Client: What is the target, and where does the binder sit?

Consultant: It is the bacterial bacilliredoxin SAOUHSC_01610. The site combines its N-terminal stretch, rich in methionine and aromatic side chains, with nearby loops. All structures and binding effects here are model predictions, so experiments might disagree.

Client: The target sequence is: MDMNFDLYMNGVVEQARNEIESAGYEQLTTAEDVDKVLKQDGTTLVMINSVCGCAGGIARPAASHALHYDVLPDRLVTVFAGQDKEATQRAREYFEGYAPSSPSFALVKDGKITEMIERHQIEGHDVMNVINQLQTLFNKYCEER

The starting minibinder, 92 residues long, is: GLEELRRNFREFFEQAEEYFAERKGNPKAARAARRAIEIIESSDDPFAAFEEARRYLKRNAPDDADGRDFIRVLDVVYEKQKREYERRLRAQ

What is your verdict on the binder replacements R72K and R88W: a help, a hindrance, or neither?

Consultant: A large predicted hindrance. Binder Arg72, on helix 4, originally rests against target Val51 and Cys52, while Arg88 grazes target Met1. The mutant has no reliable placement, so neither replacement can be singled out.

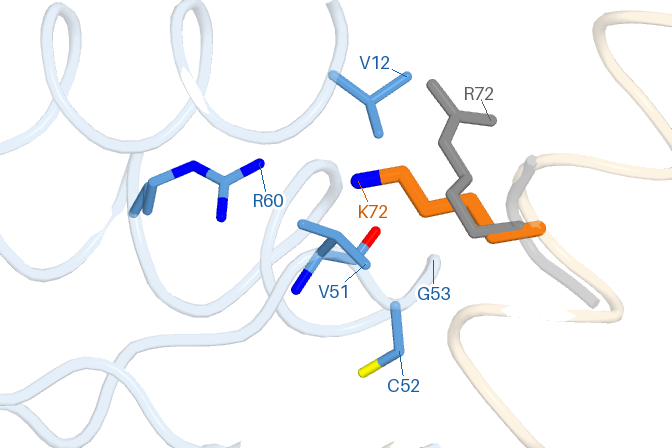
R72K overlaid on the earlier pose near target Val51 and Cys52, with the old side chain gray, the new orange and target residues blue. Dashes in these pictures mark polar contacts in a single prediction; the description keeps to bonds found in a majority of the models.

Client: If I introduce R68H and R72Q, what happens to binding?

Consultant: Predicted binding increases, making this the running best. Binder Arg68 crowds target Arg119 with a like charge, whereas His68 hydrogen-bonds to it. Gln72 keeps the packing against target Val51 and Cys52 and adds a hydrogen bond to the Gly53 backbone. Either change could outweigh the contacts lost elsewhere.

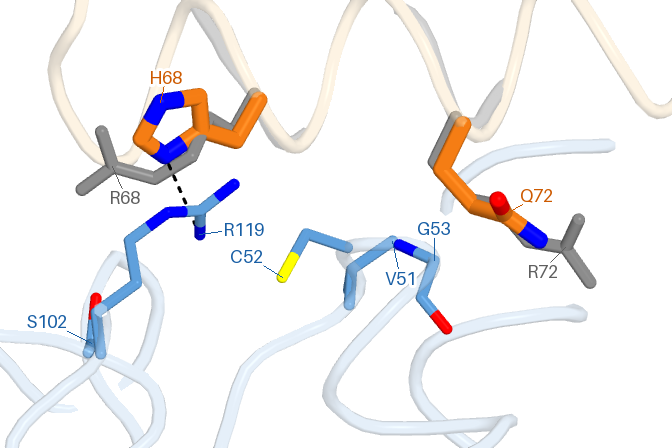
R68H and R72Q with target Val51, Cys52, Gly53 and Arg119.

Client: Could Q15M give a tighter hold?

Consultant: No, a far looser predicted hold. Binder Gln15, on helix 1, touches target Asn4 and hydrogen-bonds to the Phe5 backbone. Methionine lacks that amide, which may explain why no dependable pose emerges.

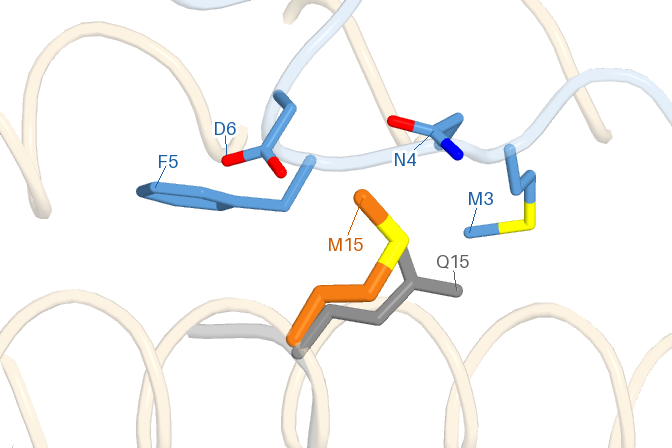
Q15M overlaid on the earlier pose near target Asn4 and Phe5.

Client: Do Q72I and K80M help or hinder?

Consultant: They hinder greatly in the model, leaving the pose uncertain. Neither new side chain can supply the old hydrogen bonds, from binder Gln72 to target Gly53 and from binder Lys80 to target Tyr8. Either loss might matter.

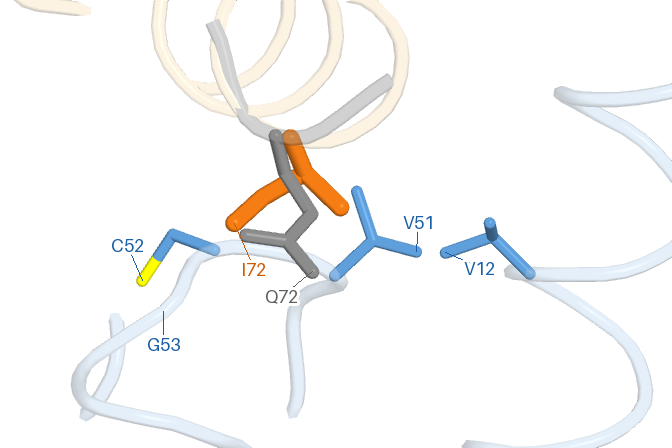
Q72I with target Val51, Cys52 and Gly53.

Client: What happens with F9I, Y19M and D69F?

Consultant: Predicted binding falls sharply. Binder Ile9 still touches target Met3, but Met19 keeps only Phe5 of the target's Phe5 and Met9 pair. Phe69 reaches beyond target Val51 to Met9, Val12 and Val13, while hydrogen bonds to target Gly82, Lys85 and Arg119 disappear elsewhere. The extra hydrophobic contact apparently cannot compensate.

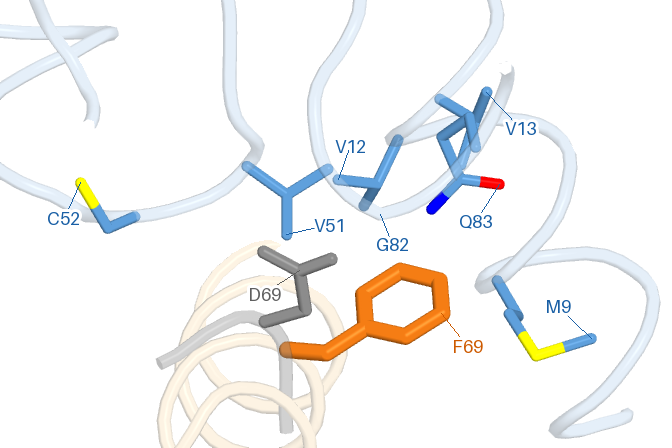
D69F with target Met9, Val12, Val13 and Val51.

Client: Could V76I tighten the hold?

Consultant: Yes, the computed hold is tighter, and this becomes the running best. Both side chains lie against target Tyr8, but isoleucine's extra carbon may fit the ring more snugly. Binder Asp69 also regains contact with target Met9 and a hydrogen bond to Gln83.

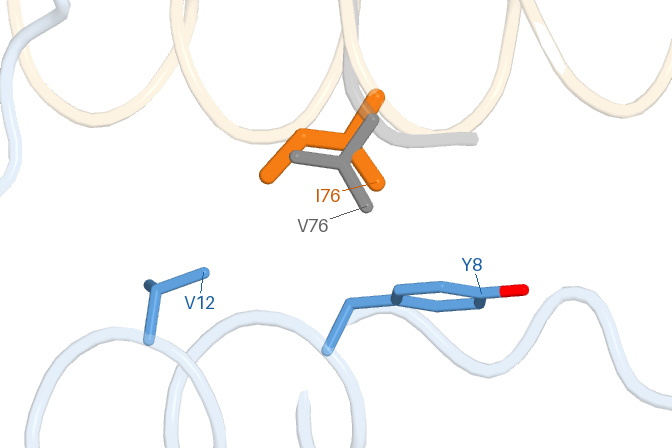
V76I with target Tyr8 and Val12.

Client: Is E38R a help, a hindrance, or neither?

Consultant: Neither, by prediction, so Glu38 stays. This binder position on helix 2 makes no lasting target contact with either charge.

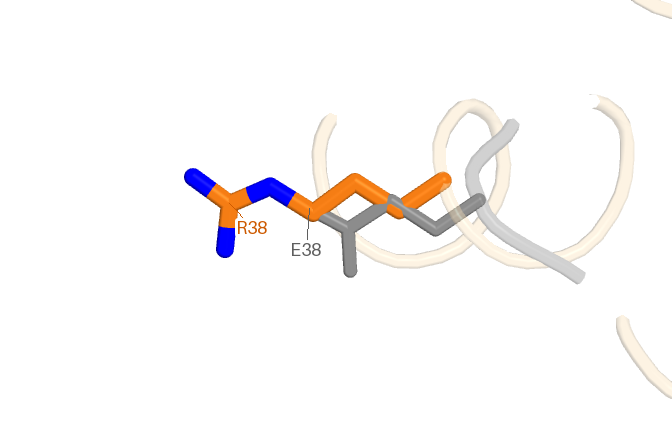
E38R, with no target residue close enough to draw.

Client: Suppose I introduce Y19N and V77I?

Consultant: Modelled binding drops steeply, with no trustworthy pose. Binder Tyr19 covers target Phe5 and Met9, and Val77 meets target Met3 and Tyr8. Asparagine may cover too little, or isoleucine may crowd its neighbours.

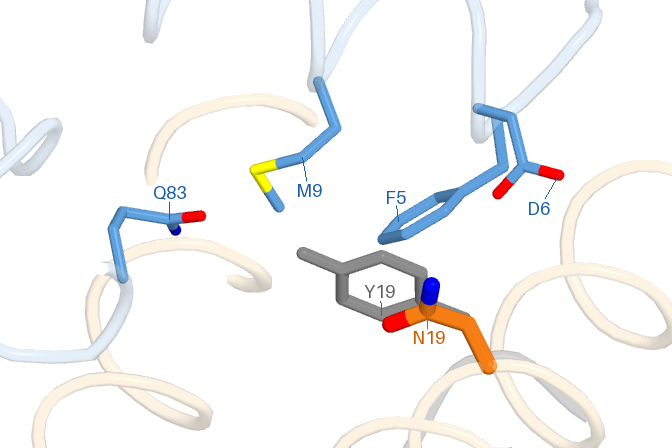
Y19N overlaid on the earlier pose near target Phe5 and Met9.

Client: Could N8L, K24V and H68W strengthen the grip?

Consultant: No, the expected grip is much weaker. Binder position 8 still only brushes target Met3. Val24 loses Lys24's hydrogen bonds to target Gly82, Gln83 and Lys85. Trp68 leans on target Ser102 and Arg119 without histidine's hydrogen bond. These polar losses are a plausible cause.

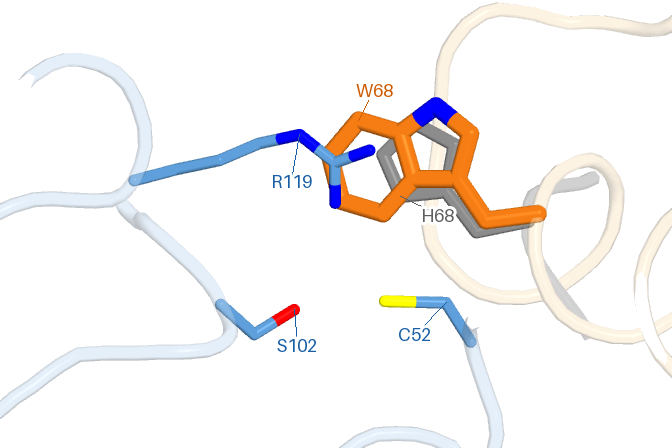
H68W with target Ser102 and Arg119.

Client: Your verdict on I76W and Q81M?

Consultant: A major predicted hindrance. Binder Trp76 retains target Tyr8 and adds Val12, while position 81 shifts from target Met3 to Met1. Tryptophan may be too bulky, or the Met3 contact may be missed.

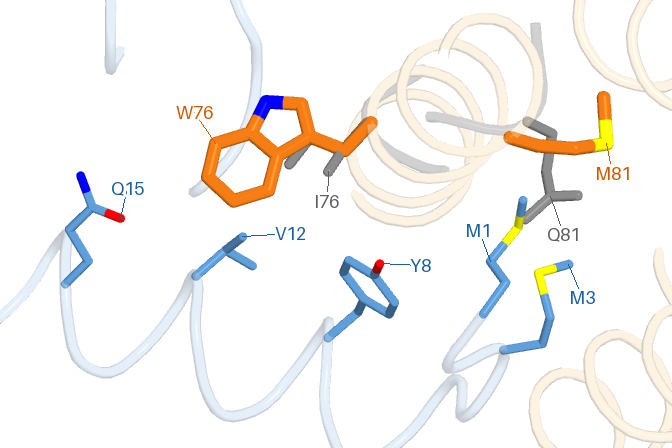
I76W and Q81M with target Met1, Met3, Tyr8 and Val12.

Client: How does binding respond to N8Q, K24Q and K80E?

Consultant: It increases in the prediction, and all three carry forward. The binder's longer Gln8 settles against target Met3. Gln24 keeps the hydrogen bonds to target Gly82 and Lys85, while target Gln83 now bonds with binder Tyr19 instead of positions 24 and 69. Glu80 preserves the hydrogen bond to target Tyr8 and adds packing. The credit cannot be divided.

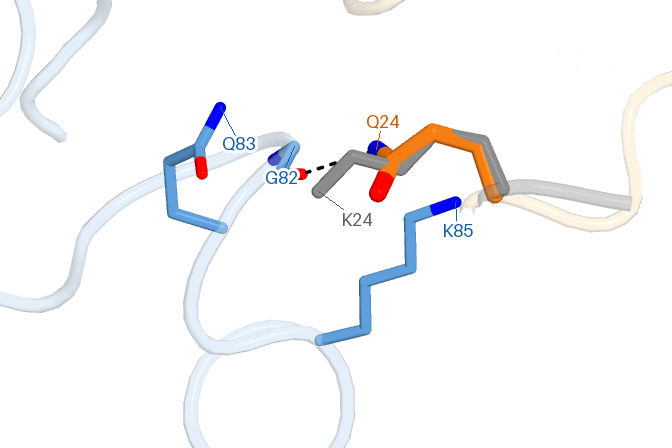
K24Q with target Gly82, Gln83 and Lys85.

Client: Could Q8E, F9I and R23K hold more tightly?

Consultant: No, the predicted hold stays similar, and the running best stands. Binder positions 8 and 9 still meet target Met3. Lys23 loses Arg23's salt bridge to target Asp6, suggesting that pairing is dispensable in this mutant.

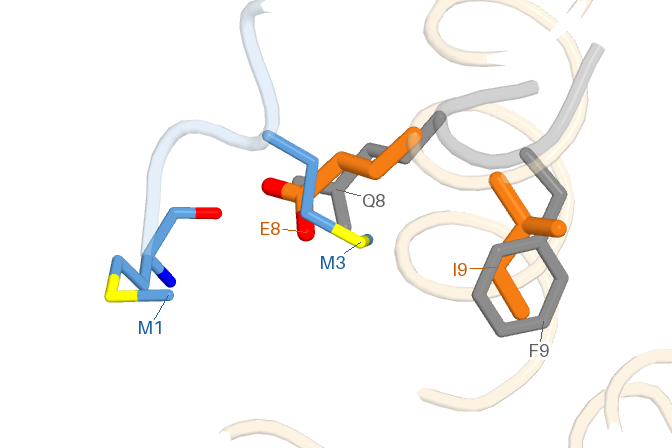
Q8E and F9I with target Met1 and Met3.

Client: Does F12N help or hinder?

Consultant: It is predicted to hinder severely. Binder Phe12 spans target Met3 and Phe5. Small, polar asparagine probably leaves that hydrophobic space unfilled, and the mutant finds no convincing placement.

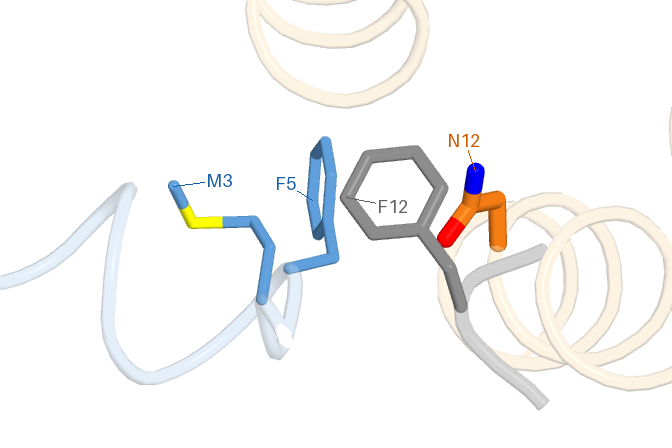
F12N with target Met3 and Phe5.

Client: What does E80W do to binding?

Consultant: Computed binding decreases. Binder Trp80 touches target Met1 but gives up the packing and hydrogen bond with Tyr8. Lysine and glutamate both make that bond, so a polar partner seems to matter more than the sign of its charge.

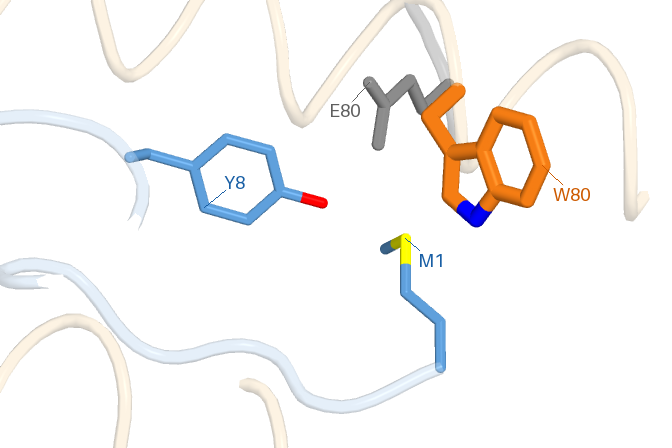
E80W with target Met1 and Tyr8.

Client: Might F12L and D69W tighten the hold?

Consultant: No, the modelled hold is far looser and the pose unresolved. Leucine may cover target Met3 and Phe5 less well than binder Phe12, and tryptophan may not fit where binder Asp69 meets target Val51.

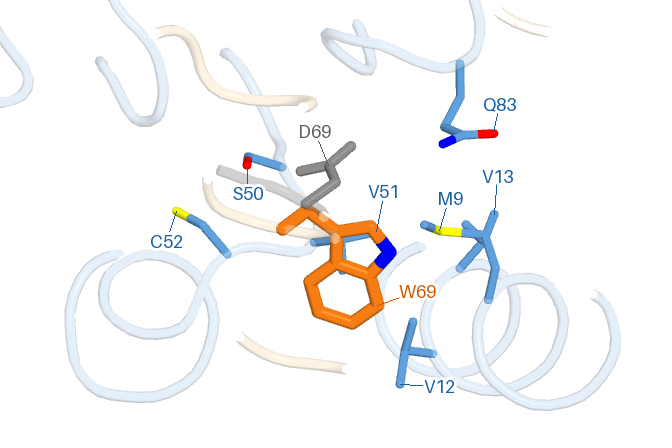
D69W overlaid on the earlier pose near target Met9, Val51 and Gln83.

Client: How do you judge Q8A and Q24H?

Consultant: Neither help nor hindrance is predicted, so they are not kept. Binder position 8 trades target Met3 for Met1. His24 preserves glutamine's hydrogen bonds to target Gly82 and Lys85 and adds packing against the latter.

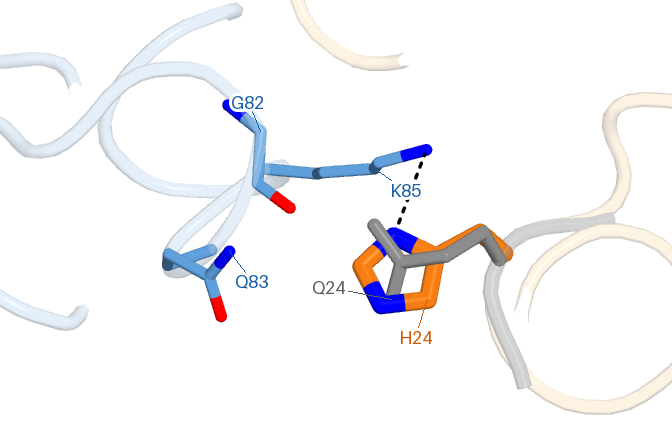
Q24H with target Gly82, Gln83 and Lys85.

Client: If E11S and F20Y go in, what happens?

Consultant: Predicted binding increases, giving a new running best. Binder position 11 has no persistent target contact either way, and Tyr20 lies against target Phe5 just as phenylalanine does. Binder Gln15 loses target Asn4, and Tyr19 its bond to target Gln83. The contacts do not explain the gain.

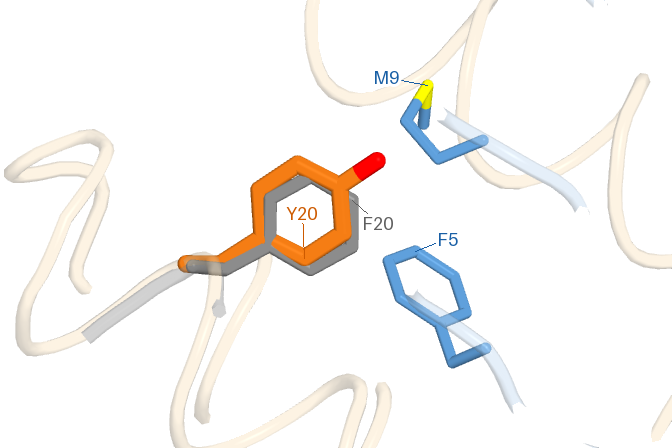
F20Y with target Phe5 and Met9.

Client: Could F12M and Q15H improve the grip?

Consultant: No, a much weaker grip is expected, with no reliable pose. Both the binder's ring against target Met3 and Phe5 and its amide bonded to the Phe5 backbone are replaced, so either could be responsible.

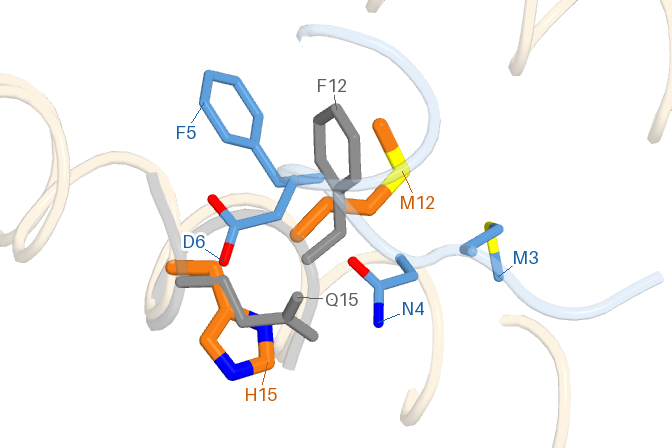
F12M and Q15H overlaid on the earlier pose near target Met3 and Phe5.

Client: And Q8E alone: help, hindrance, or neither?

Consultant: Neither, in the model, so Gln8 stays. Its contact moves from target Met3 to Met1, suggesting a tolerant binder position.

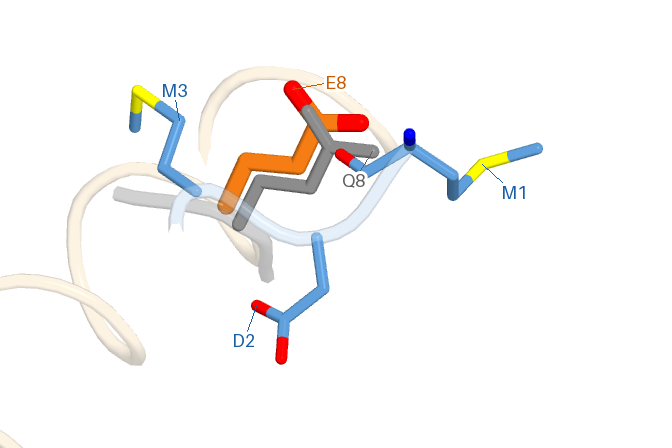
Q8E with target Met1, Asp2 and Met3.

Client: Which design is best overall?

Consultant: The one carrying N8Q, E11S, F20Y, K24Q, R68H, R72Q, V76I and K80E, predicted to bind far better than the start: GLEELRRQFRSFFEQAEEYYAERQGNPKAARAARRAIEIIESSDDPFAAFEEARRYLKRNAPDDADGHDFIQVLDIVYEEQKREYERRLRAQ

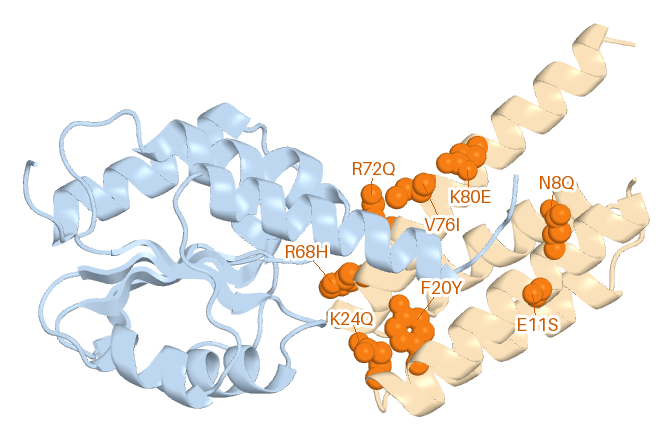
The final complex, with the target pale blue, the binder pale orange and side chains changed from the start as orange spheres.

Client: So what does this target want from a binder?

Consultant: The predictions favor hydrophobic cover for target Met3, Phe5, Tyr8 and Met9. Binder helix 1 supplies aromatic rings at 12, 19 and 20, and helix 4 supplies Phe70 and branched side chains at 73, 76 and 77, with isoleucine preferred at 76.

Around that core, they favor hydrogen-bonding binder residues: Gln15 for the target's Phe5 backbone, a polar residue at 24 for Gly82, histidine at 68 facing Arg119, glutamine at 72 for Gly53, and a polar partner at 80 for Tyr8.

They argue against removing the binder's Phe12 ring or Gln15 amide, or putting tryptophan at 80. Large aromatics at 68, 69 and 76 also look unfavorable, though that evidence comes only from combined replacements.